The starting design was a 63-residue minibinder that set two helices and a strand against adenylate kinase from Pseudomonadota.

Target sequence: MARDDDSPAAEHSPGLDLGRRLIIRDIEIAGSGVIILTGPSSCGKGEIAKAMCELLSISRDRWLSMGDILRRTYERARSPEFVRLLEERYSISDKVPILDCIDTTPELARKVEEQSVALAAALAEKRGASADWRTASQLDWLEYCTTHGLLVPNRWTQALIAADIQQLPDLHRKIFLLDGYPRTRVAAERLLEDLSALGLPVLKVLHLSISKQEMLHRAGLRGRIDDDKASLLKRFDFYIESVQPSVDYLKEKLGADRIALIDAHQPHYTIVNGESRFDLDRSIESVVRSALRGLGLPRFVIGRMLASRDARALDDQLAAQ

Starting binder sequence: MEEREEAEEEFEKFFEELEKKLRDGKGISKSELKKMLEKFQAMLYKLFDRNFRMRIFFKLEIR

Folding the sequences together gives this model.
Amino acid sequence: MARDDDSPAAEHSPGLDLGRRLIIRDIEIAGSGVIILTGPSSCGKGEIAKAMCELLSISRDRWLSMGDILRRTYERARSPEFVRLLEERYSISDKVPILDCIDTTPELARKVEEQSVALAAALAEKRGASADWRTASQLDWLEYCTTHGLLVPNRWTQALIAADIQQLPDLHRKIFLLDGYPRTRVAAERLLEDLSALGLPVLKVLHLSISKQEMLHRAGLRGRIDDDKASLLKRFDFYIESVQPSVDYLKEKLGADRIALIDAHQPHYTIVNGESRFDLDRSIESVVRSALRGLGLPRFVIGRMLASRDARALDDQLAAQ
Amino acid sequence: MEEREEAEEEFEKFFEELEKKLRDGKGISKSELKKMLEKFQAMLYKLFDRNFRMRIFFKLEIR
Repeated sequence: MARDDDSPAAEHSPGLDLGRRLIIRDIEIAGSGVIILTGPSSCGKGEIAKAMCELLSISRDRWLSMGDILRRTYERARSPEFVRLLEERYSISDKVPILDCIDTTPELARKVEEQSVALAAALAEKRGASADWRTASQLDWLEYCTTHGLLVPNRWTQALIAADIQQLPDLHRKIFLLDGYPRTRVAAERLLEDLSALGLPVLKVLHLSISKQEMLHRAGLRGRIDDDKASLLKRFDFYIESVQPSVDYLKEKLGADRIALIDAHQPHYTIVNGESRFDLDRSIESVVRSALRGLGLPRFVIGRMLASRDARALDDQLAAQ
Repeated sequence: MEEREEAEEEFEKFFEELEKKLRDGKGISKSELKKMLEKFQAMLYKLFDRNFRMRIFFKLEIR
């Protein structure tokens, strides 16, 4: 990284070309460690993570989201070396049926059985022949969960995230963003143990929050919602019962000054052809401003950062013509 | 809370003063610029957790 320390200079330079504005081009967090972005599984968290990475110069390969981790695991499972790593280091077998594993709880077994029809179909497609769902390996179950949007066991998630963190280049010189994990208290405990073993600090936890009232109001604005109130309340209950305790644990262990509570519900509307329309870009920007405030950036700096980003985007657009 | 707001106002005034000096072409030395940027960084550090530091990169641009 270069600074202007190498510039030749006179102590008094009245002839400096000062017809220019001073802009904030980039901001970088020095050192190693993780910024944790957590909150309810509503839309917008991914857009906030993307904007944060752009504004803080965090490269895409250092943005570790839970969905991306699971998908990368699925893609890499074609490699015999990675399959061996999963079995030897993390006890995730591609050969042992999940129902036969010693550490498969009765609860997990019931979850697998509940999926028996769809799982059998997925195995049949994969194997090219009729398949008994009871023959699904642990790896087969992992693949099934990732393709069907189901939660994987906490032990697997913990192991996969630890593996992905350890594989980051320049782990002790650059920060990374952990998006959407941890989602349980147990996961938070293991994450802090893993980070401590690696010598990596948690720099800040950005906790996106939305009230029950705001969540229901937002659902009402979407238009087809009356029958899904119970489903929405269940999602909010899961957030309260699972995600919130993970944040509470992080606050207890890291201290309140490491946790920033960010209002995730900051909707903006624009008038288009006489109609009020939800303005996604401005809404995301408001939450991003709050997240940057949570990191401690002054309002003035945030404003200059966003103005510089917008100006660069316009210049890029004009150059492409 | 009030202390942070005062610090942010002082920070903004510093940045505006520096920008004005650079724009006006009034004999700001490299040494003076470095000192102003160091004070700017120190103020920013007071606003962050002491466990990490922000680096801010500037560019002079005609606008």

The binder's strand paired with the target strand spanning R21 to E28 through backbone hydrogen bonds, while its M54, I56 and F58 covered hydrophobic side chains there. The helices brought binder F11, F15, L44 and F48 against the target's L295 to R304 stretch. Binder E8 formed salt bridges with target R293 and R299, and binder E19 with target R304. All structures here were computed, and every binding outcome was judged from those models rather than measured.

## Design 1: L22→V

Swapping binder L22→V was predicted to strengthen binding. At this position in the first helix, leucine and valine both rested on the target's own L22, so the shorter side chain preserved the hydrophobic contact. Elsewhere, binder F48 lost touch with target L295. The contacts did not explain the gain, but this design became the current lead.

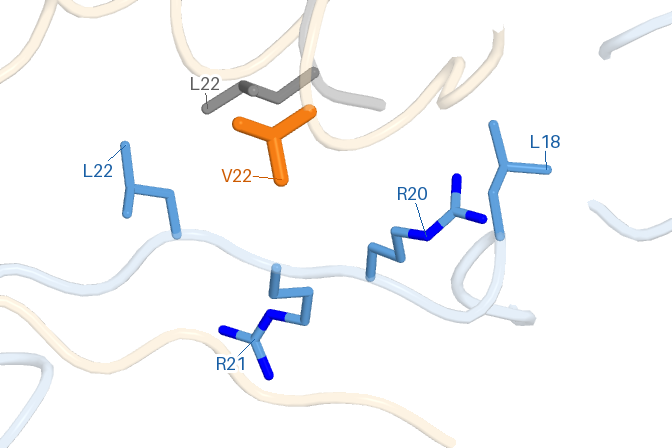
Binder L22→V beside target L18, R20, R21 and L22, with the old side chain in gray, the new one in orange and target residues in blue. Dashes in these pictures mark polar contacts in a single prediction; a bond that most other predictions lack is treated as absent in the text.

## Design 2: E12→K and D24→Y

With E12→K and D24→Y, both in the first helix, the binder was predicted to bind better. Lysine lay against target F300, as glutamate had. Aspartate had only grazed target L18 and R20, whereas tyrosine packed against P14, L16 and D17 of the target loop. Neighboring binder R23 gained a salt bridge with target D17 and a backbone hydrogen bond with L18.

A broad ring plausibly suited this loop better than a small acid, although the swaps were not tested separately. Both were carried forward.

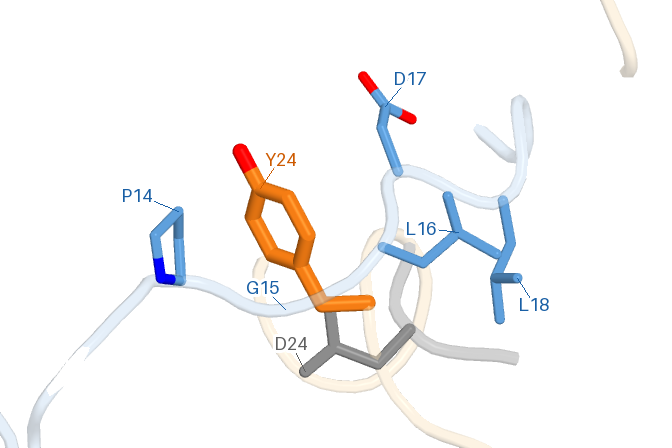
Binder D24→Y beside the target loop from P14 to L18.

## Design 3: Y24→I

Y24→I was predicted to weaken binding greatly. Isoleucine made no lasting contact with the target where tyrosine had covered P14, L16 and D17, and binder R23 lost its salt bridge with target D17. Hydrophobicity alone was evidently insufficient: the loop seemed to need the reach and flat face of the ring. Tyrosine stayed.

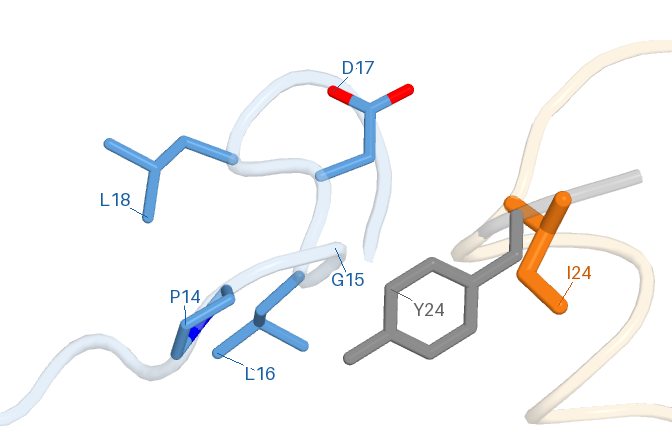
Binder Y24→I with target P14, G15, L16, D17 and L18.

## Design 4: L44→F

The design carrying L44→F in the second helix was predicted to bind better. Leucine had touched target P298, and phenylalanine kept that contact while extending to L297. Aromatic rings often pack well against proline, and the larger side chain probably covered this nonpolar patch more fully. This design became the current lead.

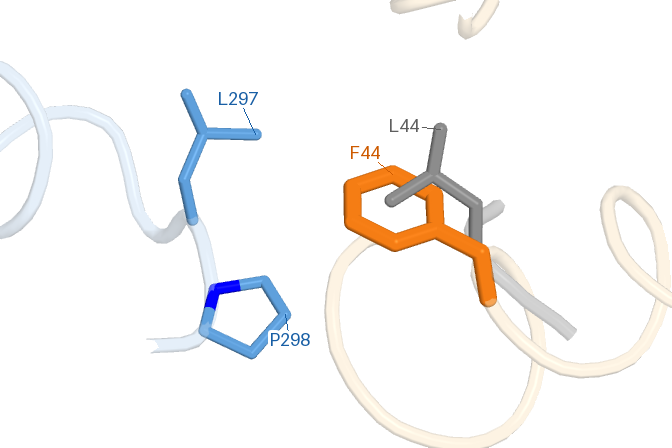
Binder L44→F next to target L297 and P298.

## Design 5: R23→G and R63→M

Together, R23→G and R63→M were predicted to weaken binding severely. Binder R23 had packed against target D17 and R21, with a salt bridge to D17 and a backbone hydrogen bond to L18. Glycine merely brushed D17 and R20. At the binder's tail, methionine exchanged a backbone hydrogen bond with target G19 for one with R21 and leaned on I23. The binder also shifted on the target.

Losing the salt bridge and placing flexible glycine in a helix were plausible causes, but neither swap could be blamed individually. Both were dropped.

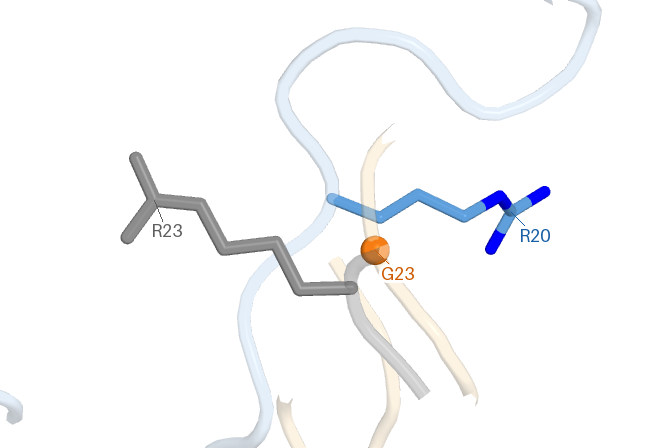
Binder R23→G near target R20, with the old binder laid onto the new pose.

## Design 6: R55→K and F57→N

The strand swaps R55→K and F57→N were predicted to strengthen binding. Lysine kept the backbone hydrogen bond with target E28 but gave up arginine's salt bridge to it. Asparagine preserved phenylalanine's backbone pairing with target R25 and D26, still packed against D26, and added a hydrogen bond to it.

A small amide may have suited this acidic face of the strand better than a nonpolar ring, though the benefit could be assigned only to the pair. Both entered the current lead.

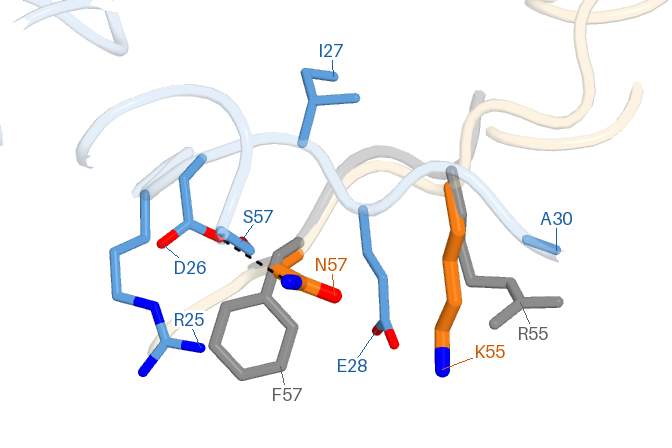
Binder R55→K and F57→N opposite target R25, D26, I27, E28 and A30.

## Design 7: R53→D

With R53→D, the binder was predicted to bind far worse. Arginine, in the loop leading into the binder's strand, had made a backbone hydrogen bond with target A30. Aspartate held no stable contact, and the binder moved, separating its V22 from target L22. Since aspartate has the same backbone groups, the effect was probably indirect, perhaps through loop shape. The swap was rejected.

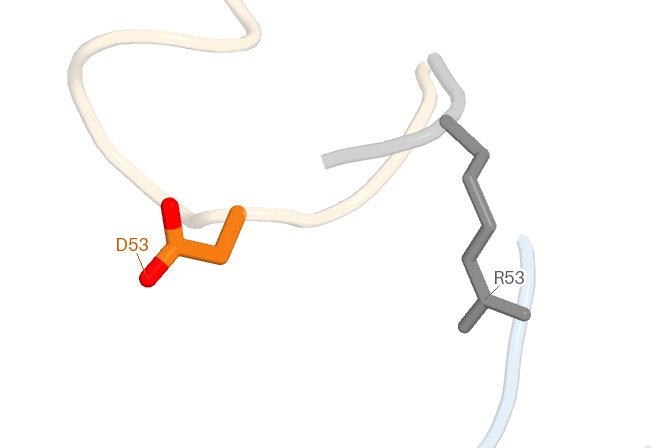
Binder R53→D, with the old binder laid onto the new pose and no target residue close enough to draw.

## Design 8: R53→D and R63→K

Combining R53→D with R63→K was also predicted to weaken binding greatly. The hydrogen bond to target A30 disappeared again, and the tail's backbone bond moved from target G19 to R21. Binder F11 and F48 both left target P298. R53→D had caused a large loss alone, so this design said little about lysine beyond its failure to compensate. Neither swap was kept.

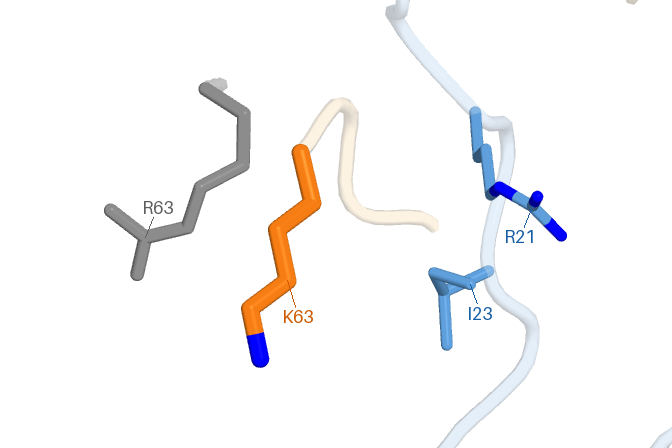
Binder R63→K beside target R21 and I23, with the old binder laid onto the new pose.

## Design 9: R53→Q

R53→Q was predicted to weaken binding, though less than aspartate had. Glutamine likewise lost the backbone bond to target A30, and the binder shifted. Because glutamine is neutral, an added negative charge could not be the whole explanation at this position. Its longer side chain may have partly imitated arginine, which remained in the current lead.

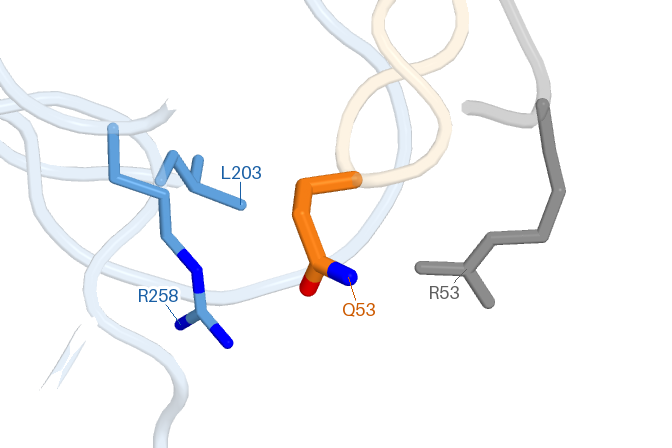
Binder R53→Q near target L203 and R258, with the old binder laid onto the new pose.

## Design 10: E17→Y and L60→V

The binder bearing E17→Y and L60→V was predicted to bind much worse. In the first helix, glutamate had made no persistent target contact, and tyrosine only skimmed target D5 and D6. In the strand, valine packed on target L22, whereas leucine had just grazed R20 and R21. Despite that local gain, the binder shifted and its F11 left target P298. Both swaps were discarded.

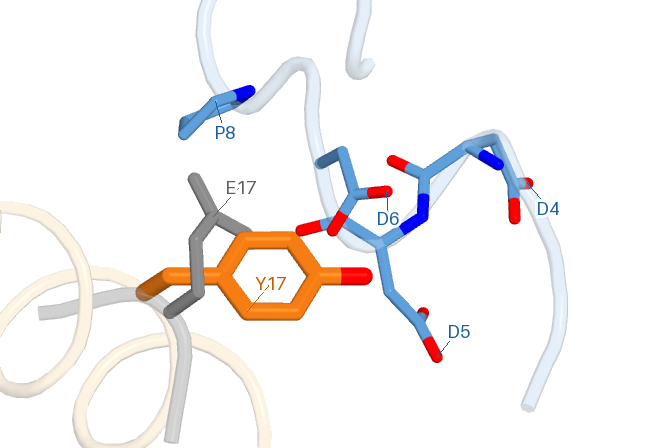
Binder E17→Y near target D4, D5, D6 and P8.

## Design 11: R53→N

Binding was predicted to weaken sharply with R53→N. The backbone bond to target A30 was lost, the binder repositioned, and its E8 no longer formed a salt bridge with target R299. The short side chains, aspartate and asparagine, had both fared worse than glutamine, suggesting that length or backbone preference mattered alongside any role for positive charge. Arginine stayed.

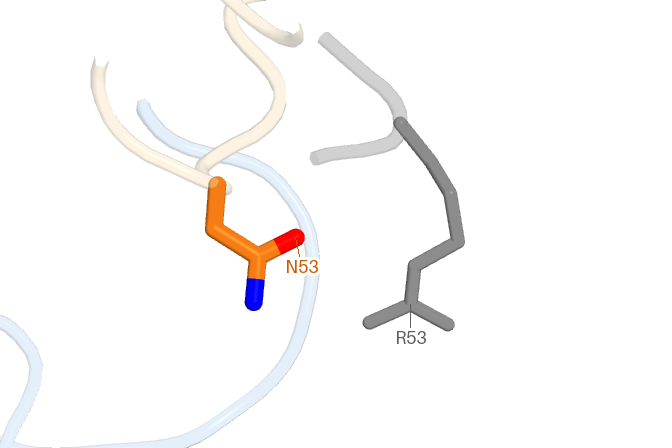
Binder R53→N, with the old binder laid onto the new pose and no target residue within drawing range.

## Design 12: E17→Y

On its own, E17→Y was predicted to bind far worse than the current lead. Neither side chain held a steady target contact, yet the binder moved and its E8 lost both the salt bridge and the backbone-directed hydrogen bond to target R299. Local contacts offered no explanation. The swap was dropped, having shown that a large loss did not require L60→V.

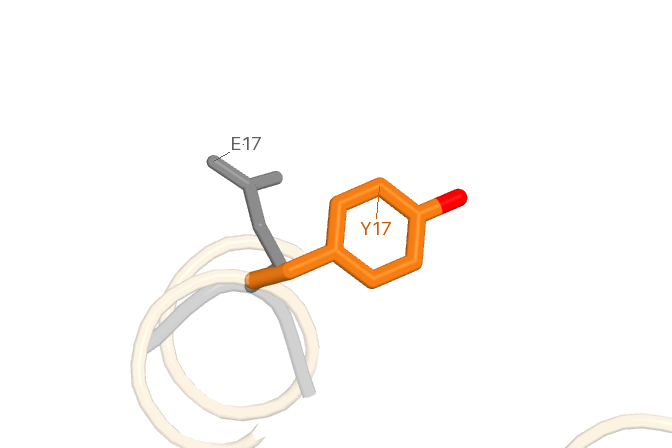
Binder E17→Y, with no target residue near enough to be drawn.

## Design 13: I62→E

I62→E was predicted to leave binding about the same. At the end of the binder's strand, isoleucine had lightly touched target G19 and R20, while glutamate packed against R20 without forming a salt bridge. Binder L60 also gained contact with target R20, but binder V22 lost its hydrogen bond to it. These changes may have offset each other, and the current lead stood.

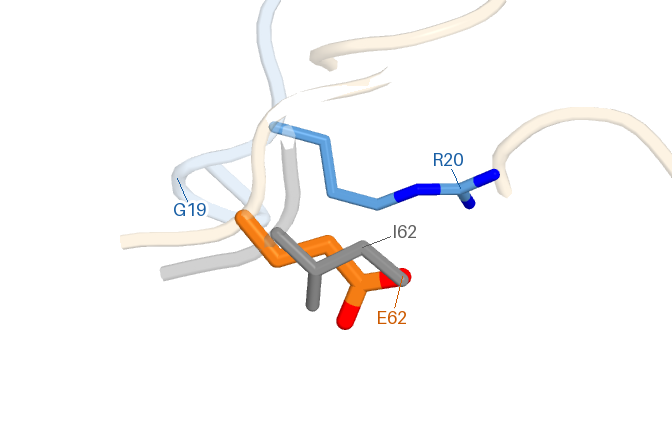
Binder I62→E beside target G19 and R20.

## Design 14: F48→M and R53→D

Pairing F48→M with R53→D was predicted to weaken binding greatly. In the second helix, methionine reached target L297 as well as the P298 that phenylalanine had touched. Aspartate lost the bond to target A30 and barely reached R258, and the binder shifted. R53→D could account for the loss by itself, leaving methionine's effect unresolved. Neither swap was retained.

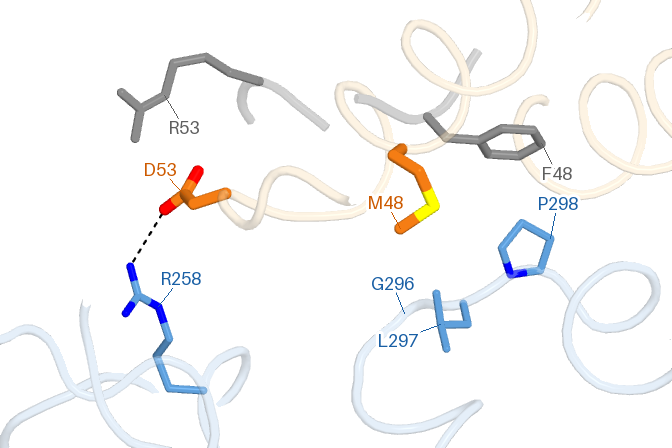
Binder F48→M and R53→D with target R258, G296, L297 and P298, the old binder laid onto the new pose.

## What the target favored

Design 6 was the best overall, carrying E12→K, L22→V, D24→Y, L44→F, R55→K and F57→N. It had a confidently modelled interface and was predicted to bind far better than the starting design.

Final binder sequence: MEEREEAEEEFKKFFEELEKKVRYGKGISKSELKKMLEKFQAMFYKLFDRNFRMKINFKLEIR

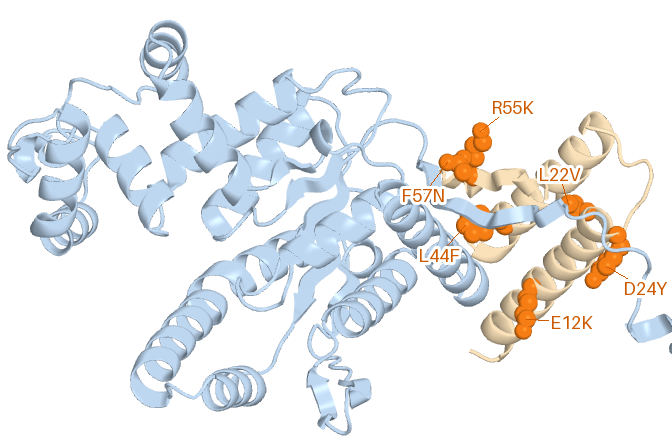
The whole final complex, with the target in pale blue, the binder in pale orange and the side chains that differ from the start as orange spheres.

The predictions favored a binder strand paired with target R21 to E28, with hydrophobic M54, I56 and F58 covering target L22, I24 and I27. Polar N57 opposite target D26 was favored in combination with K55. On the helices, aromatic F11, F15 and F44 covered the target's L297 to V301 patch, compact V22 met target L22, and acidic E8 and E19 paired with nearby target arginines, although several of these positions were never varied. The target's P14 to L18 loop was best served by a tyrosine ring at binder position 24, beside an arginine that could reach target D17.

The predictions disfavored isoleucine at binder position 24, tyrosine at 17, the R23→G and R63→M pair, and every tested replacement of R53. Binder E17 and R53 showed that a side chain could matter even without a direct grip on the target.